How does a small helical protein grip a surface where greasy side chains lie among charges and exposed backbone? That was the problem posed by a Bacillaceae protein known as Regulator, of which this may be a single domain.

The target sequence: MKKWIRGCLYSVITGLAFVSITGLTMEDSIIDAAETDAKKQKEEKSAVKSEPLSLQVTLQRHYIDGKVVEETHDETVWSMQDFWAYYEGWQVVNQKEGEVTFRKEISDISPYIKENGYFGIKNDILTIFEGRPVNSQVIQSFYQINTEELESYQAEQLRQGIKIKSKEVYQYVLEAYRNMIPDKTINS

The starting minibinder, with 67 residues and two helices: DIEIIIKTIILIFEIQKKIKRVEKALKKTPKGSQKNKLLKQQLRFLERELDFYKQQLIFLIKQLIRQ

Every structure here was computed, and each effect on binding was inferred from the modelled interface, not measured.

The first variant combined K27A and Q63K. Binder K27, in the first helix, had no steady partner; Q63, in the second, hydrogen-bonded to the backbone of target W90. The pair was predicted to be strongly deleterious. No reliable binding mode emerged, leaving the cause uncertain.

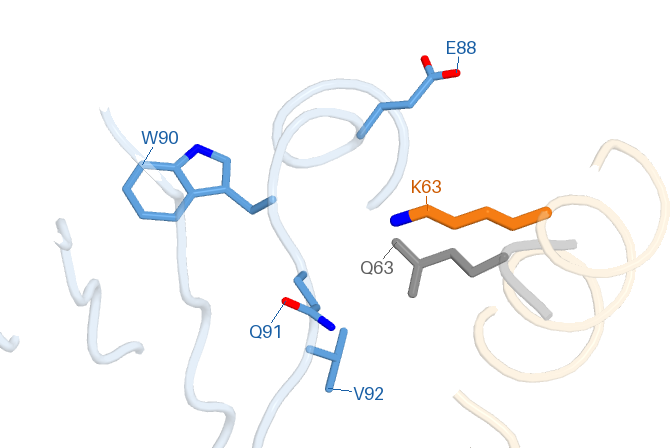
Q63K near target E88, W90, Q91 and V92, with the old side chain gray, the new one orange and target residues blue. Each close-up shows one of several predicted models, with close polar atoms joined by dashes; the text follows the consensus of the predictions, so the two can differ.

Next, again from the start, came I19R, F52L and Y53K. Binder I19 made no lasting contact and Y53 only grazed the target, while F52 nestled among target L53, L55, M80, F83 and W84. Predicted binding diminished sharply, with no trustworthy pose. Leucine may have been too small for that hydrophobic pocket.

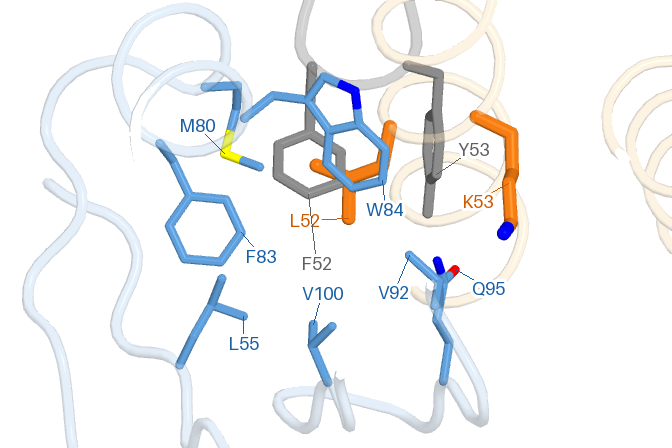
F52L and Y53K with target L55, M80, F83, W84 and Q95.

F52K changed the same pocket residue, alongside L64E at a position without steady contact. This was a far poorer predicted binder, with no dependable placement. Burying a charge among nonpolar groups was probably costly.

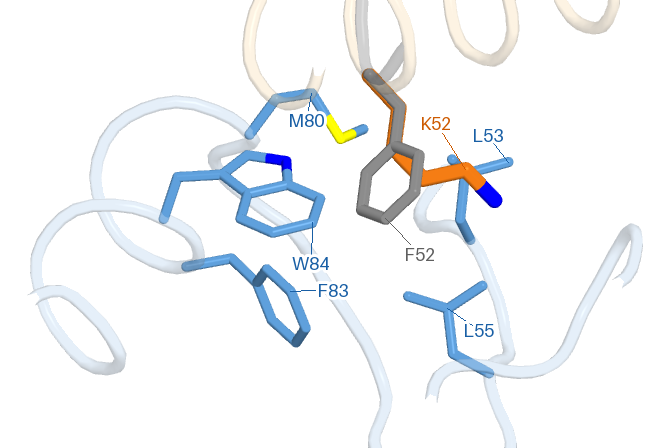
F52K, overlaid on the earlier pose, with target L53, L55, M80, F83 and W84.

Then came E47D, R48H and Q56F. Binder E47 was unengaged, R48 hydrogen-bonded to the backbone of target E51 and W78, and Q56 met target W84 and Q95. The set was predicted to be highly deleterious, and its pose was uncertain. Histidine may have lacked arginine's reach, or phenylalanine may have crowded the interface.

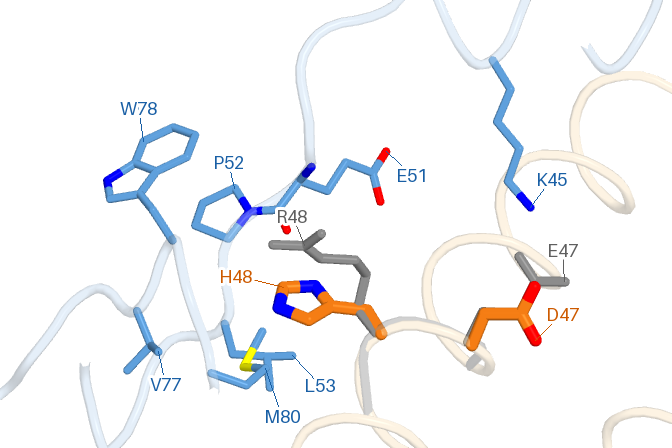
R48H and E47D, overlaid on the earlier pose, near target E51, W78 and M80.

I4L, K27M and F52V altered a first-helix contact with target V92 and V93, the free lysine, and the pocket residue. The variant was predicted to bind much more weakly, without settling convincingly. Like leucine and lysine, valine could not supply a broad aromatic face at 52, a plausible shared cause.

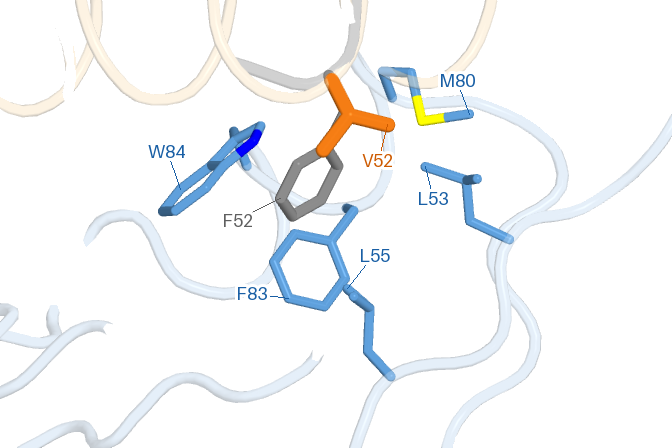
F52V, overlaid on the earlier pose, with target L53, L55, M80, F83 and W84.

I4F, I5V and I9V all lay in the first helix, where only I4 of these touched the target steadily. Predicted binding fell steeply, and no credible complex formed. A ring may have fitted badly against target V92 and V93.

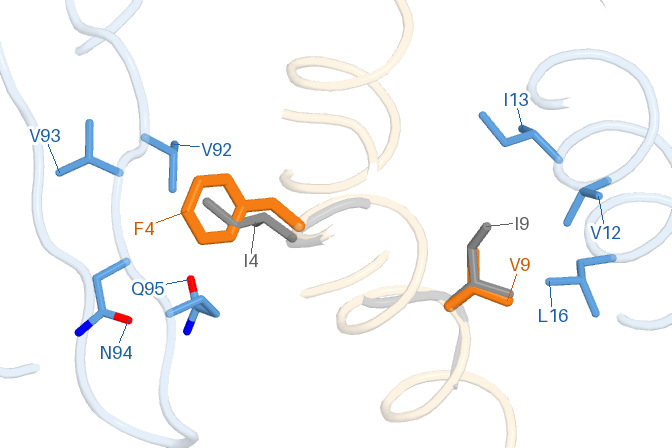
I4F and I9V, overlaid on the earlier pose, near target I13, L16, V92 and V93.

F59E came with I61A. Binder F59 rested against target W84, Y87, E88 and V92; I61 had no regular partner. These substitutions were predicted to diminish binding greatly, leaving the pose unresolved. Glutamate would have surrendered aromatic contact and brought negative charge toward target E88.

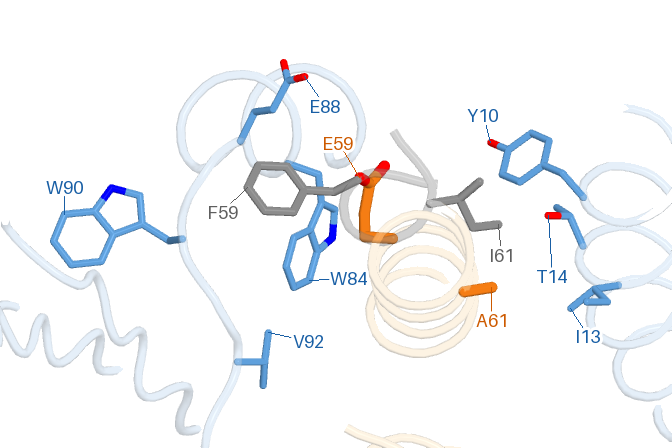
F59E and I61A with target Y10, I13, W84, E88 and V92.

Q56G and I65L followed. Binder Q56 lay against target W84 and hydrogen-bonded to target Q95, while I65 was unengaged. The pair was predicted to boost binding greatly and became the running best. The binder shifted: G56 just brushed target W84, L65 reached target Y10, and binder T8 now hydrogen-bonded to target Q95. Removing a side chain perhaps let the helices seat better, though neither substitution was tested alone.

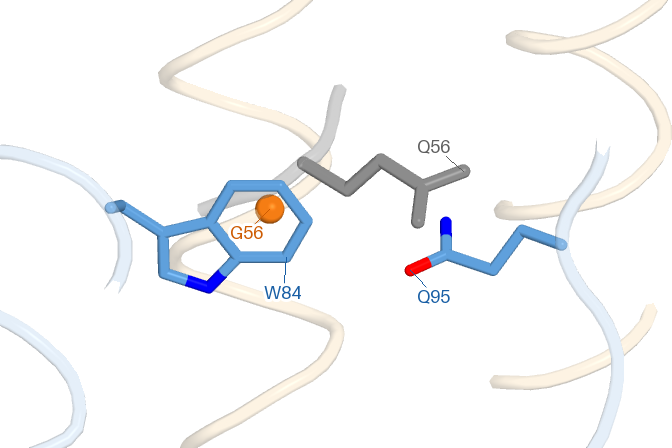
Q56G with target W84 and Q95.

On that background came I4F, R44E and Y53T. Binder I4 touched target V92, N94 and Q95, R44 paired with target E51, and Y53 hydrogen-bonded to the backbone of target K96 and G98. The result was a far poorer predicted binder, with no reliable pose. Charge reversal, lost reach at 53 and bulk at 4 were all plausible causes.

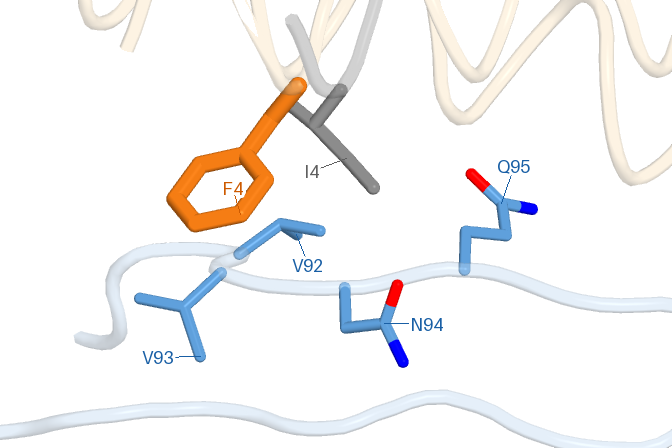
I4F beside target V92, V93, N94 and Q95.

Consider I9F, Q55Y and Q67E. Binder I9 touched target L16, Q55 met target M80 and Q81, and the backbone of Q67 hydrogen-bonded to target R6. Together they were predicted to be neutral and were not kept. Y55 retained both neighbours, while F9 and E67 lost their contacts, which were apparently peripheral.

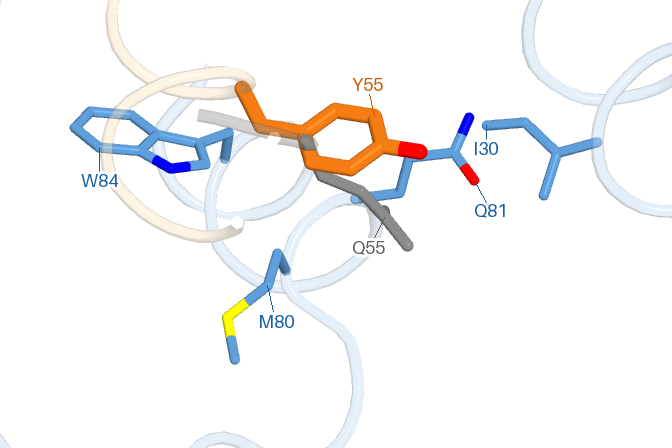
Q55Y with target M80, Q81 and W84.

Another variant carried E49Y, Q55A, I61V and L65I. Binder E49 sat near the like-charged target E97, Q55 against target M80 and Q81, I61 against target I13, and L65 against target Y10. It was predicted to bind more weakly than the running best. Y49 gained contact with target L53 and L55, and V61 held its place, but A55 and I65 largely disengaged, as did binder F45 and R48 from earlier partners. Those losses probably outweighed the gain.

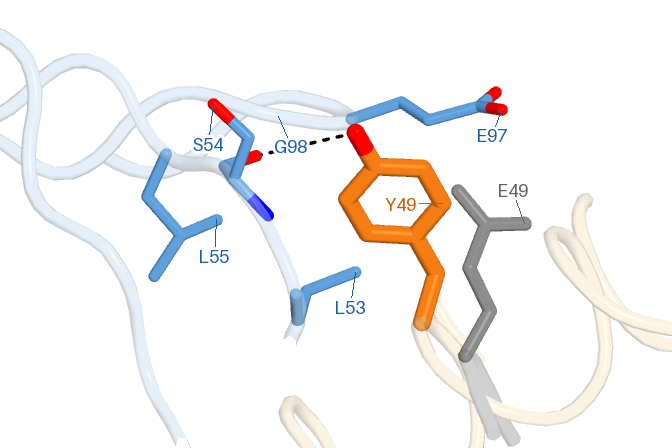
E49Y among target L53, S54, L55, E97 and G98.

Next were L46F, E49K and Q63Y. Binder L46 was unengaged, E49 still faced target E97, and Q63 hydrogen-bonded to the backbone of target E88 and W90. This combination was predicted to be beneficial and became the running best. K49 formed a salt bridge with target E97, Y63 lay against target W90 and Q91, and F46 stayed free. Relieved repulsion and added surface contact may both have helped.

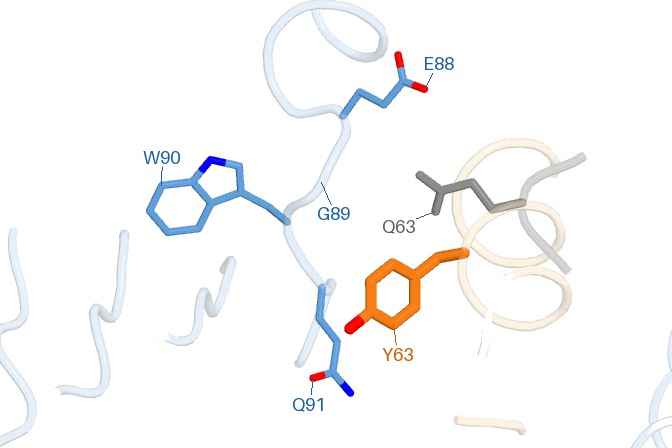
Q63Y with target E88, G89, W90 and Q91.

I4V, L65H and Q67K probed the ends. Binder I4 touched target V92, V93 and N94, L65 now touched target L9, and Q67 was free. Predicted binding was essentially unchanged, so the running best stayed. In a shifted pose, V4 kept both target valines, H65 met target Y10, and K67 skimmed target R6. These positions seemed to tolerate modest changes.

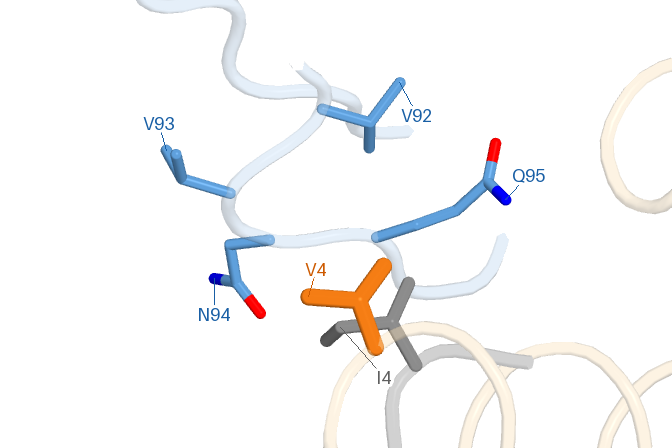
I4V beside target V92, V93, N94 and Q95.

Then came K7Q, F45L, D51E and Y53H. Binder K7 grazed target N94, F45 contacted target L53, D51 skimmed target M80, and Y53 met target Q95, K96 and G98. The variant was predicted to bind more tightly and became the running best. As the pose shifted, Q7 hydrogen-bonded to target N94 and the Q95 backbone. H53 kept the backbone bonds and added a hydrogen bond to target Q95. Binder E51 settled against target M80, while L45 loosened. The richer polar network was a likely contributor, though no substitution was isolated.

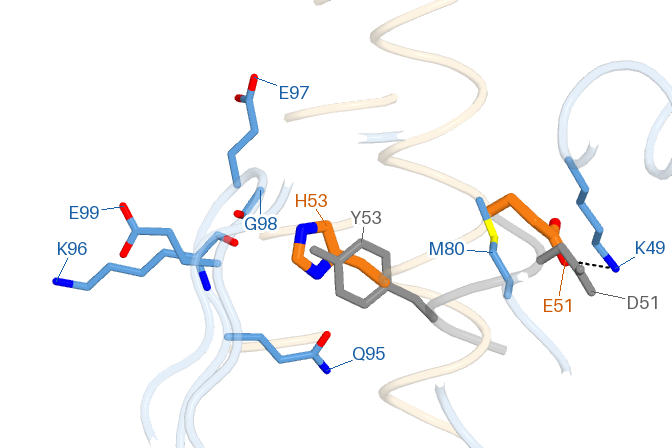
Y53H and D51E with target M80, Q95, K96, E97 and G98.

I4V, L45V, I61S and L65I changed binder residues that touched, respectively, target V93 and N94, L53 faintly, I13, and the helix spanning R6 to I13. The set was predicted to be neutral and was dropped. Most contacts survived, even that of S61 with target I13, suggesting some latitude at these edges.

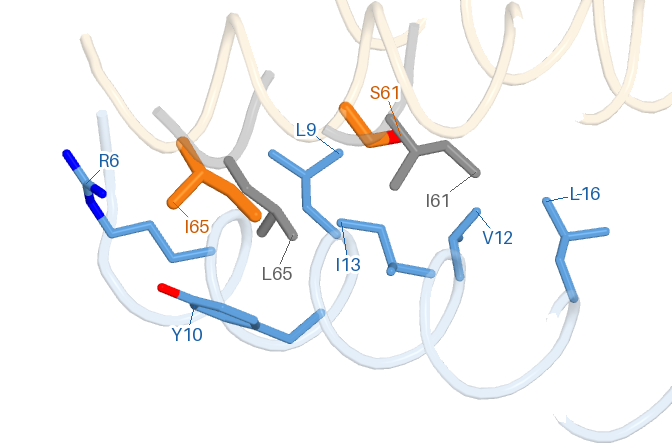
L65I and I61S with target R6, L9, Y10 and I13.

D1S, K49L, Y63K and L64A came together. Binder D1 and L64 had only glancing contacts, K49 paired with target E97, and Y63 covered target W90 and Q91. This was neither a better nor a poorer predicted binder, and the running best stood. The pose moved, L49 touched target L53 and E97, and K63 hydrogen-bonded to the backbone of target E88 and W90. Apparently neither the salt bridge nor the tyrosine was indispensable, and lysine at 63 could be tolerated here.

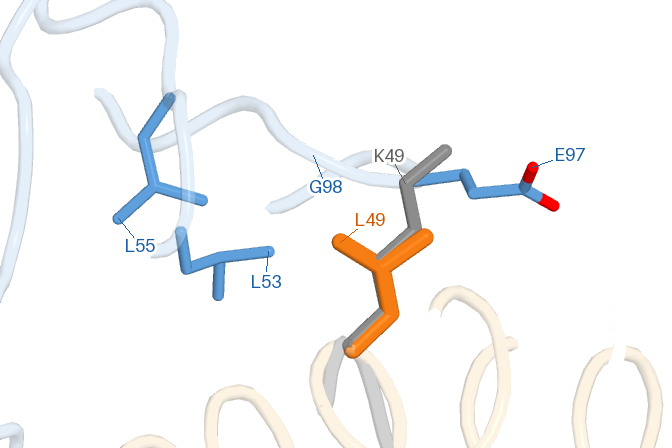
K49L, with the old binder overlaid on the new pose, near target L53, L55, E97 and G98.

Now take Q16F, R48Y, F52P and R66H. Binder Q16 grazed target E27, R48 contacted target V48, E51 and L53, F52 filled its pocket, and R66 paired with target E88. The substitutions were predicted to be severely deleterious, with no believable pose. Proline would both remove the ring and disturb the helix, although losing the arginines may also have mattered.

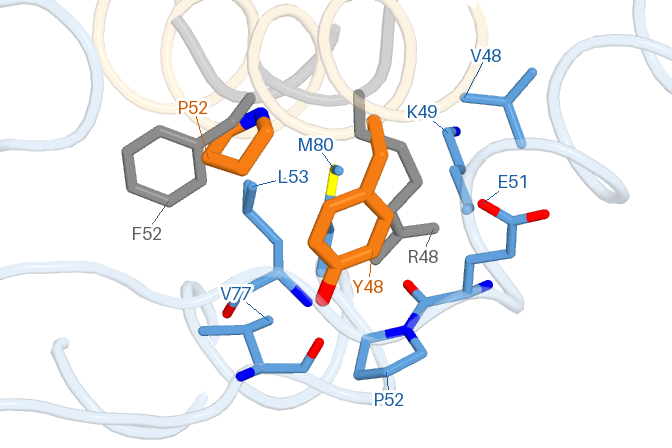
R48Y and F52P, overlaid on the earlier pose, with target V48, E51, L53 and M80.

The best design overall carried K7Q, F45L, L46F, E49K, D51E, Y53H, Q56G, Q63Y and I65L. It was a far better predicted binder than the start, with a confidently modelled interface.

Its sequence: DIEIIIQTIILIFEIQKKIKRVEKALKKTPKGSQKNKLLKQQLRLFERKLEFHKQGLIFLIKYLLRQ

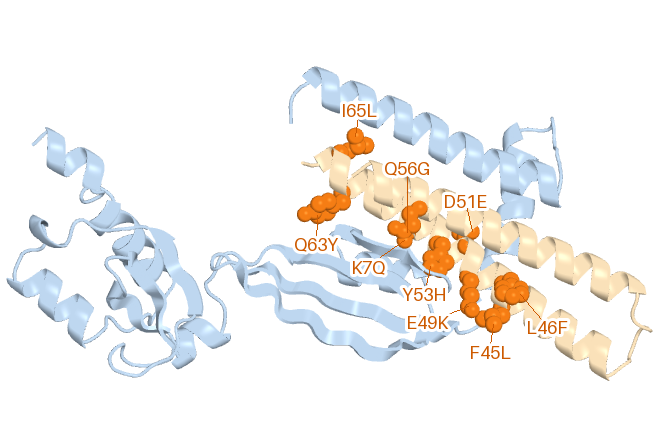
The final complex, with the target pale blue, the binder pale orange and changed side chains as orange spheres.

So what did this target want? With the caution that substitutions always came in groups, the predictions favored phenylalanine at binder positions 52 and 59, on the hydrophobic surface around target W84, with tiny glycine between them at 56. They favored hydrogen-bonding side chains at binder 7, 8 and 53, facing target N94 through G98, and isoleucine or valine at binder 4. Lysine or leucine at binder 49 suited target E97, and the arginines at binder 44, 48 and 66 remained beside target glutamates. Binder positions 61, 63 and 65 allowed more variety. The predictions argued against replacing either central phenylalanine, placing large rings at binder 4 or 56, and pointing acidic side chains at the target's glutamates.